The target is FliS from Zetaproteobacteria, a flagellar secretion chaperone that escorts flagellin before its export. The site is a mostly helical surface that mixes nonpolar side chains with small polar and charged ones, and an 81-residue minibinder lies against it. Every structure here is a computer model, and every effect on binding is predicted from those models rather than measured.

The target sequence, which may be one domain of the protein, is MTRYQAYQAYQGNQVEGAGPLGLVLLTYEALFKSLGRSRMAIQAGDMYAEATHTSRSVEALIELNTSLNMEAGGDIAQSLASLYMYMINRLSSGLCSSSTEHVDEVITLVQELREGWMQLSSQQKHESNQNRPQLRVATG

The starting binder, and first incumbent, is MSEEDEKLFRKLMKKFSSVIQRGLEGGEEEPIEEFIEILEELIEDPDTDEPIKHVAEAFLGTLERLLSIVRKKNEEEEEEQ

Computed backbone of the complex, before any changes:
Amino acid sequence: MTRYQAYQAYQGNQVEGAGPLGLVLLTYEALFKSLGRSRMAIQAGDMYAEATHTSRSVEALIELNTSLNMEAGGDIAQSLASLYMYMINRLSSGLCSSSTEHVDEVITLVQELREGWMQLSSQQKHESNQNRPQLRVATG
Amino acid sequence: MSEEDEKLFRKLMKKFSSVIQRGLEGGEEEPIEEFIEILEELIEDPDTDEPIKHVAEAFLGTLERLLSIVRKKNEEEEEEQ
């Protein structure tokens, strides 16, 4: 899936039928931004900025958790919920530790999860387009 | 940052971490509710320094969402029992 397809699904939400996956990817972008800003604040020794951006990261993870469809998602949704809860606890307990280790761990996890969501977004578009003739080359 | 502001800030951060852990792991709603009241008082107090108000506003938003999740999970667990 190209960047244009991802942006179009996000921007054309009501027109293109972009579902909750577009909102999830948007939330991941906000989460990356706040995690990065928290990391910079830690390195600068700015505890106010660290607390603010860590709180925003925790809030984004809470929003991701509440977006889960536990009925339709089954074991995958339960595993994601547990992982989001782990990340929330890791960030909050690492607050003002003077180390970036907790933030770096969460950034890595979020990167892996985001890649998985982008693959699902690409797969979902292909499934909804099953009745057209050919050829969309999709690589996840 | 004044010494008094630093002491208050460290208390807020320690409480934030504790309340999140008790909510997520213990399902405890009351610590979240009590801390929300404290944060609201700090935000409304004209004597609270702006950096502290800013942090308190961020914490408040996060805790309100956390409380919603913890309440929903507790309701689901009661229905299964």
């Amino acid at each position: 899936m190209t960047r244009y397809q991802a942006y179009q699904a996000y921007q054309g939400n009501q027109v293109e039928g972009a579902g909750p996956l577009g909102l999830v990817l948007l939330t991941y972008e906000a989460l990356f931004k706040s995690l990065g800003r928290s990391r910079m604040a830690i390195q600068a020794g700015d505890m106010y900025a660290e607390a603010t951006h860590t709180s925003r990261s925790v809030e984004a993870l809470i929003e991701l958790n509440t977006s889960l469809n536990m009925e339709a998602g089954g074991d995958i949704a339960q595993s994601l919920a547990s992982l989001y809860m782990y990340m929330i606890n890791r960030l909050s307990s690492g607050l003002c530790s003077s180390s970036t280790e907790h933030v770096d761990e969460v950034i890595t996890l979020v990167q892996e999860l985001r890649e998985g969501w982008m693959q699902l977004s690409s797969q979902q578009k292909h499934e909804s387009n099953q009745n057209r003739p050919q050829l969309r080359v999709a690589t996840g | 940052m004044s010494e008094e502001d630093e002491k208050l800030f460290r208390k807020l951060m320690k409480k934030f971490s504790s309340v999140i852990q008790r909510g997520l792991e213990g399902g405890e709603e009351e610590p979240i509710e009590e801390f929300i009241e404290i944060l609201e008082e700090l935000i409304e107090d004209p004597d609270t320094d702006e950096p502290i108000k800013h942090v308190a506003e961020a914490f408040l938003g996060t805790l309100e969402r956390l409380l919603s999740i913890v309440r929903k999970k507790n309701e689901e667990e009661e229905e299964e029992q």

Helix 1 of the binder runs from F9 and M13, beside the target's M47 and A51, to L24, beside the target's M85 and I88. Helix 3 follows the target from Y48 past S55 and E59 to T66. Each mutant is made from the incumbent, the best design so far, and compared with it. Replacements always refer to binder residues.

The mutant combining R10N and E25K is predicted to be a far worse binder than the incumbent. In helix 1, R10 rests against the target's M47 and E25 grazes the target's N89, whereas neither new residue keeps a steady contact. Shortening one side chain and reversing the charge of the other could each contribute.

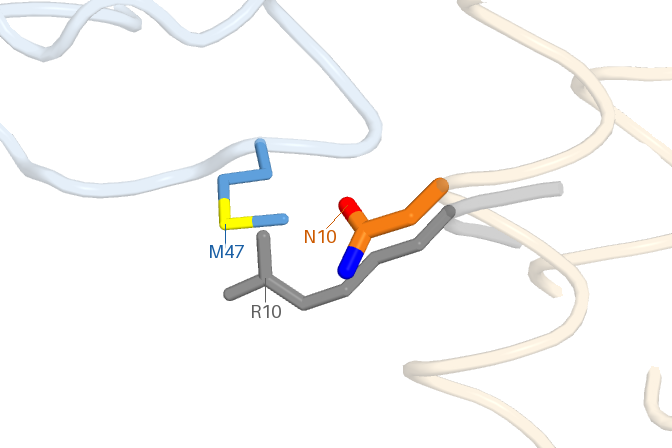
R10N beside the target's M47, with the old side chain in gray, the new one in orange and target residues in blue. In every panel, a dashed line is a polar contact in that particular model; the text counts only contacts that most of the models share.

Bearing F9R and I69A, the binder is expected to bind much less strongly. F9 had covered the target's M47, Y48 and A51, while I69, in helix 3, had lain against the target's I62 and T66. The mutant cannot be placed reliably, so its contacts are unknown. A charge on a nonpolar patch is a plausible liability, although the alanine also removes packing surface.

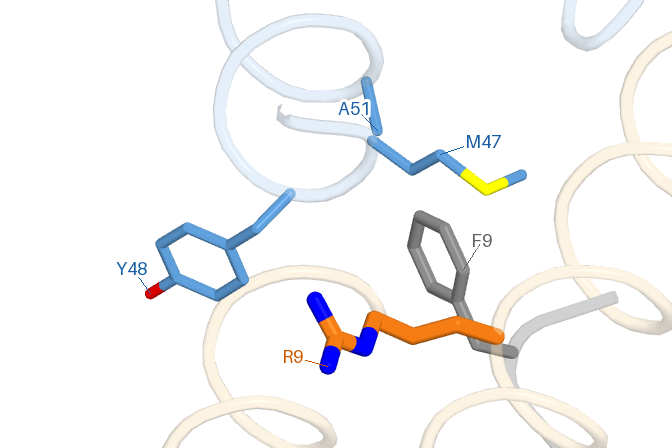
F9R with the target's M47, Y48 and A51.

For G61S, the predicted outcome is a gain of affinity. The glycine in helix 3 only brushes the target's E59, but serine offers that carboxylate a hydrogen bond. This bond probably accounts for the improvement, perhaps helped by serine being less flexible than glycine in a helix. The mutant becomes the incumbent.

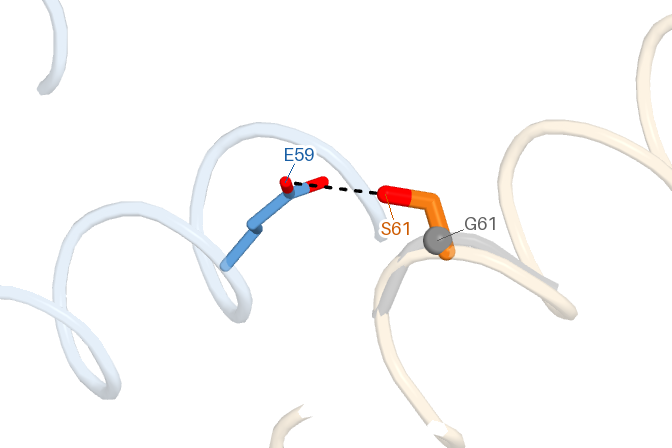
G61S with the target's E59.

The mutant with I20Y and S61Y is modelled as a much poorer binder. Before the replacements, I20 in helix 1 sits against the target's S92, and S61 bonds to the target's E59. Afterwards, no dependable binding arrangement emerges. Either aromatic ring may be too large for the space available.

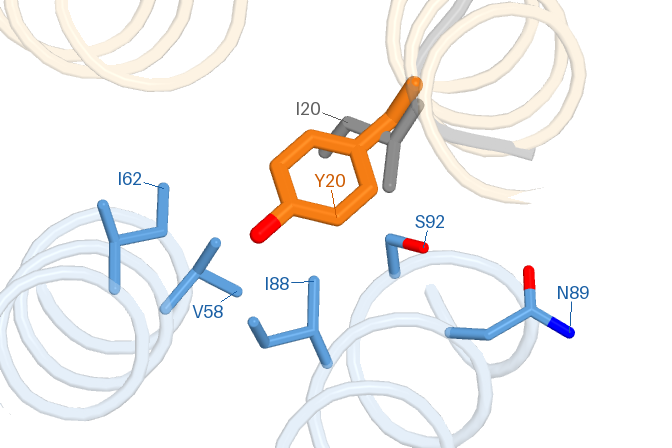
I20Y, with the mutant laid onto the earlier design's pose, near the target's V58, I62, I88, N89 and S92.

With M13N, the binder is predicted to hold the target far more weakly. In the incumbent, this helix 1 methionine reaches the target's M47, A51, L95 and C96, and asparagine retains only L95. A long, flexible, nonpolar chain appears to fill this hollow in a way that a short amide cannot.

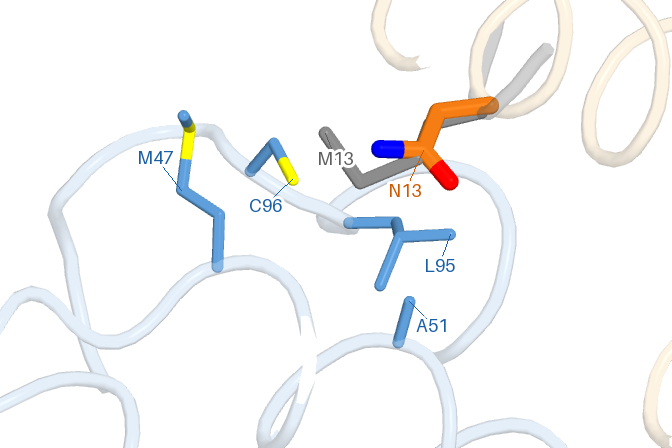
M13N among the target's M47, A51, L95 and C96.

K72R brings essentially no change in computed affinity. Neither lysine nor arginine at this helix 3 position touches the target consistently, and the positive charge is preserved. The incumbent keeps K72.

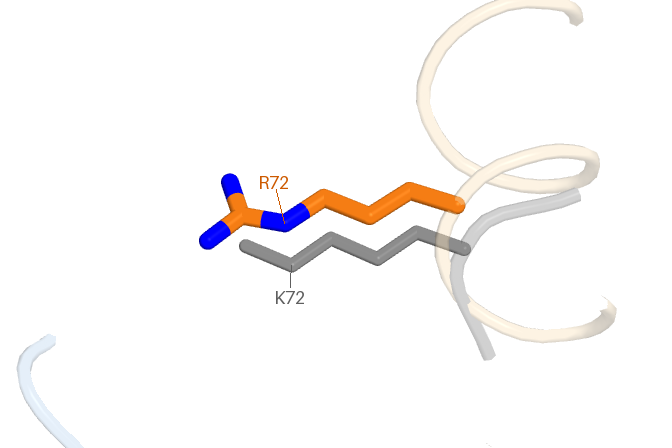
K72R, with no target residue close enough to be drawn.

The mutant carrying E25T and R65L is predicted to be about as good a binder as the incumbent. The hydrogen bond that E25 makes to the target's N89 in the incumbent fades to a glancing touch. In helix 3, R65 gives up salt bridges to the target's E59 and E63, while leucine lies against the target's I62 and E63, and the binder's I69 picks up the target's T66. The polar bonds may be worth little, or the new packing may offset their loss. Neither replacement is kept.

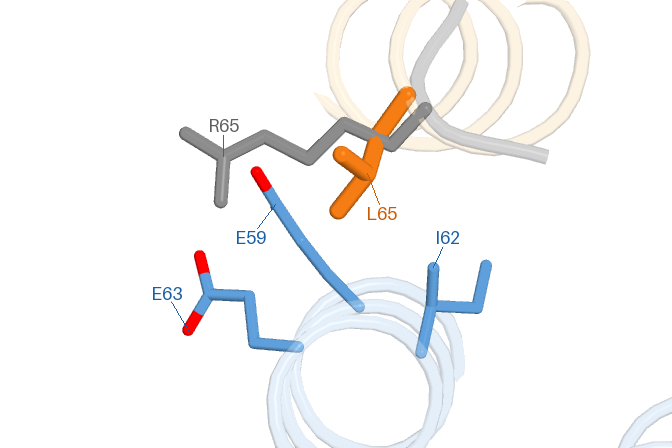
R65L with the target's E59, I62 and E63.

Bearing R10L, the binder is expected to bind much less strongly. Arginine and leucine alike only skim the target's M47 and C96, so local contacts do not explain the result. The binder's distant R65 loses its salt bridges to the target's E59 and E63, which may signal a shift of the whole binder. That loss is a doubtful cause in itself, since the mutant containing R65L tolerates it.

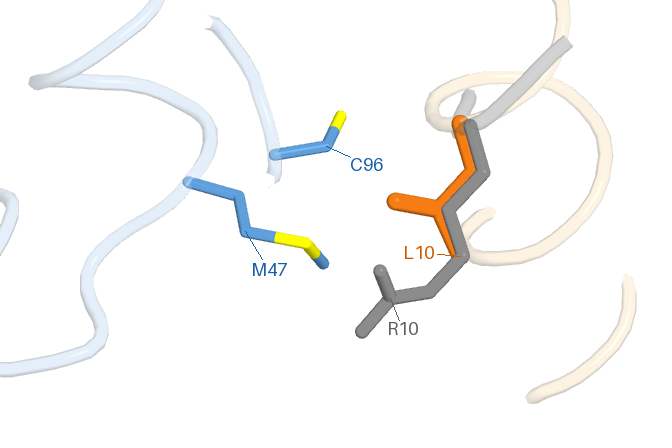
R10L with the target's M47 and C96.

For R10V together with Q21H, the prediction is a large loss of affinity. Valine settles against the target's C96, which arginine only grazes, but the binder's E6 loses touch with the target's M47. Further along helix 1, Q21 leans on the target's N89, whereas histidine scarcely reaches it. The effects cannot be separated, although the predicted decline is shared with the other mutants lacking R10.

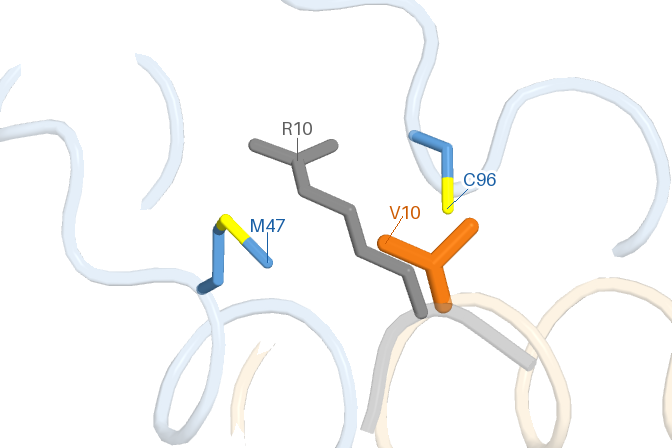
R10V with the target's M47 and C96.

The mutant with P51A and I69T is modelled as a better binder than the incumbent. Both positions lie in helix 3. Alanine keeps proline's contact with the target's Y48, while threonine trades isoleucine's packing on the target's I62 for light contact with I62 and T66. These contacts offer no obvious explanation. Alanine may favor the helix, or threonine may suit a partly exposed edge, but neither is tested alone. Both replacements join S61 in the new incumbent.

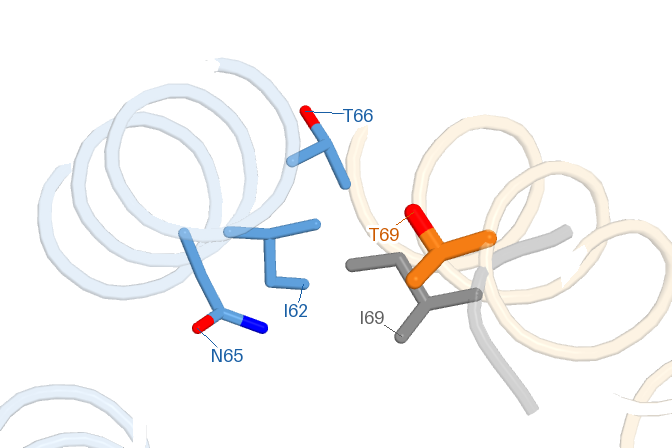
I69T with the target's I62, N65 and T66.

With A58K, predicted binding is far weaker. Like the alanine, lysine at this helix 3 position rests on the target's T52 and keeps a backbone hydrogen bond to the target's S55. It also brings a positive charge close to the target's R56. With the old contacts intact, repulsion is the likeliest explanation, and added bulk may contribute.

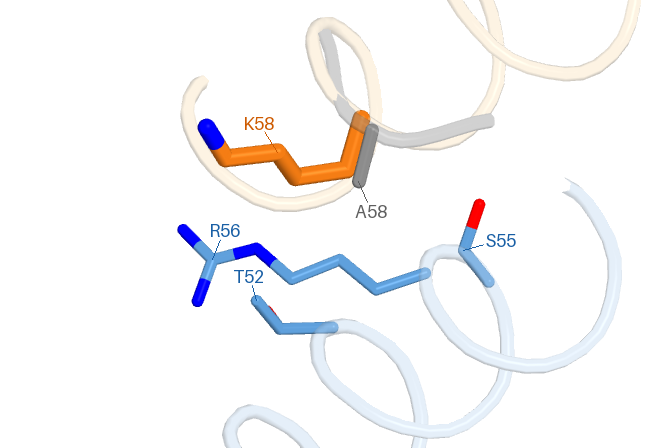
A58K with the target's T52, S55 and R56.

I52L leaves the computed affinity about where it was. Both isomers lie against the target's Y48 from helix 3, suggesting that the ring accepts a nonpolar neighbor with either branching pattern. The incumbent retains I52.

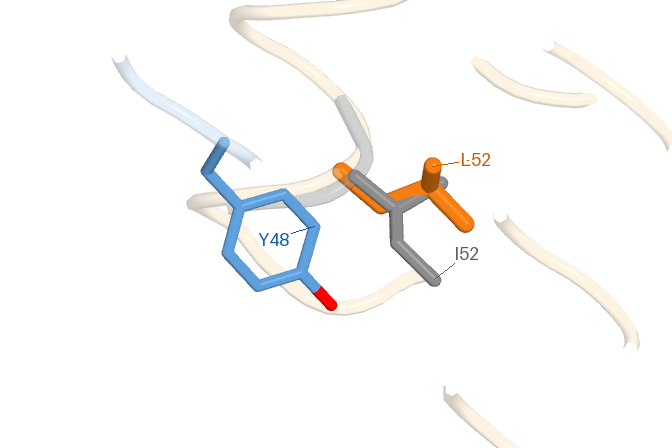
I52L with the target's Y48.

The T62K mutant is predicted to be a far worse binder. This helix 3 threonine hydrogen-bonds to both the side chain and the backbone of the target's S55, and nestles against the target's V58 and E59. The lysine mutant has no reliable placement on the target. A long, charged chain probably cannot reproduce the close fit of a small hydroxyl residue, even with a glutamate nearby.

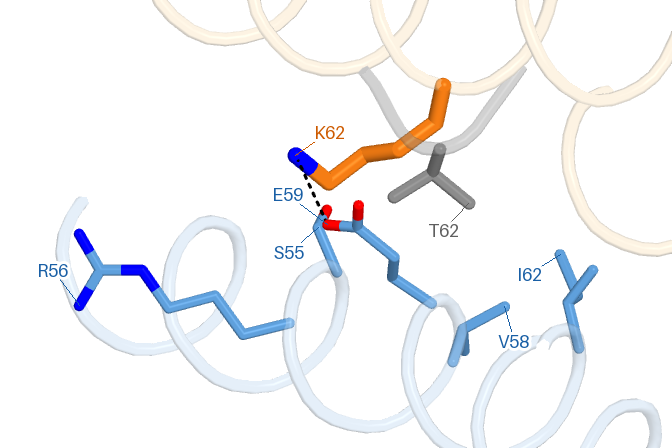
T62K with the target's S55, R56, V58, E59 and I62.

Bearing F9Y, the binder is expected to bind less strongly. Tyrosine preserves the packing on the target's M47, Y48 and A51, adds C96, and forms a hydrogen bond to the backbone of M47. The extra contacts thus fail to predict the outcome. Taking the hydroxyl out of water may cost more than its bond repays, consistent with a pocket that prefers a wholly nonpolar side chain.

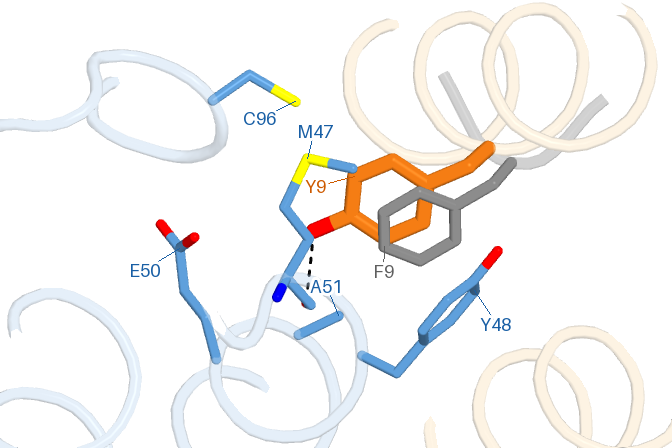
F9Y with the target's M47, Y48, E50, A51 and C96.

For K14Q with I20V, the predicted outcome is a steep loss of affinity. Position 14, in helix 1, has no steady target contact in either form. Valine contacts the target's I62, whereas isoleucine rests on the target's S92. Meanwhile, the binder's F16 gains the target's V58, and the binder's M13 loses the target's C96. The smaller side chain may let helix 1 settle less favorably, although the lost lysine charge could also matter.

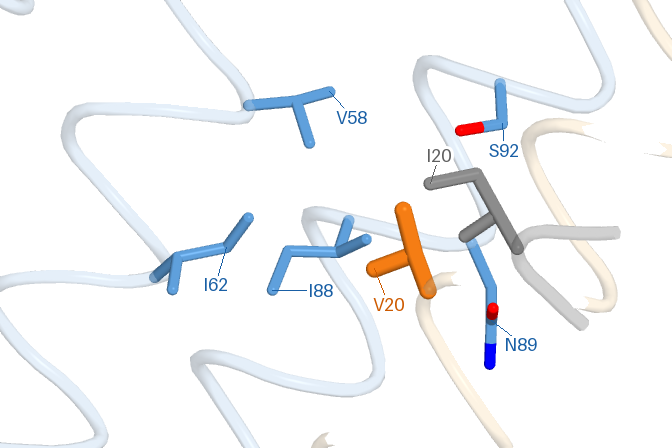
I20V with the target's V58, I62, I88, N89 and S92.

The mutant combining S17A and L63M is modelled as roughly the incumbent's equal. In helix 1, alanine gives up serine's hydrogen bond to the backbone of the target's S92 but still lies against that residue, and the binder's F16 gains contact with the target's V58. Position 63, in helix 3, makes no lasting target contact either way. The hydrogen bond seems dispensable in this combination, and neither replacement is kept.

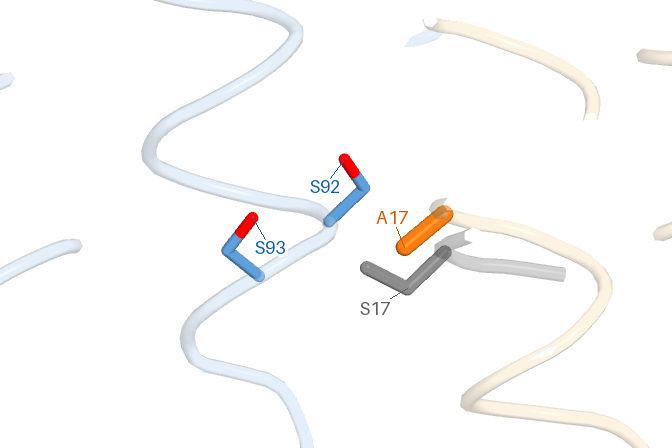
S17A with the target's S92 and S93.

The best design overall carries P51A, G61S and I69T. It is predicted to bind better than the starting binder, and its interface is modelled with confidence.

Its sequence is MSEEDEKLFRKLMKKFSSVIQRGLEGGEEEPIEEFIEILEELIEDPDTDEAIKHVAEAFLSTLERLLSTVRKKNEEEEEEQ

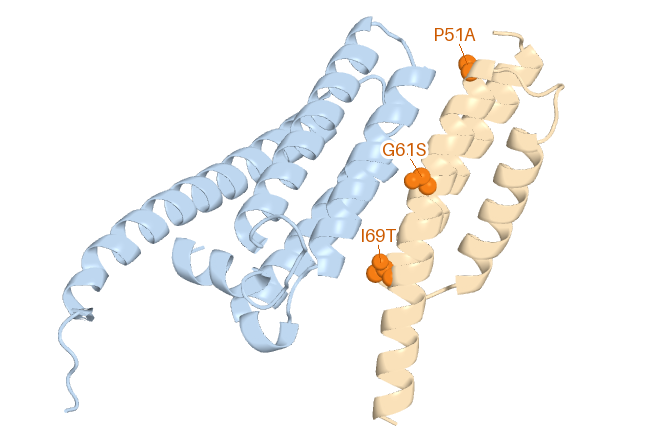
The final complex, with the target in pale blue, the binder in pale orange and the side chains that differ from the start as orange spheres.

Against this target, the predictions favor nonpolar side chains on helix 1, with phenylalanine at binder position 9 over the target's M47, Y48 and A51, and methionine at 13 reaching the target's L95 and C96. They also favor keeping R10, for reasons its contacts leave unclear, and I20, although that position is only changed alongside others. On helix 3, they favor small residues, with alanine at 58 beside the target's T52, and hydroxyls at 61 and 62 to bond with the target's E59 and S55, respectively. Alanine at 51 and threonine at 69 are favored as a pair. Binder positions 52 and 72 tolerate conservative replacements, and the polar bonds from 17, 25 and 65 appear expendable in the combinations tried. The predictions argue against polar groups at binder positions 9 and 13, a positive charge beside the target's R56, and a long, charged side chain in the snug space at the target's S55.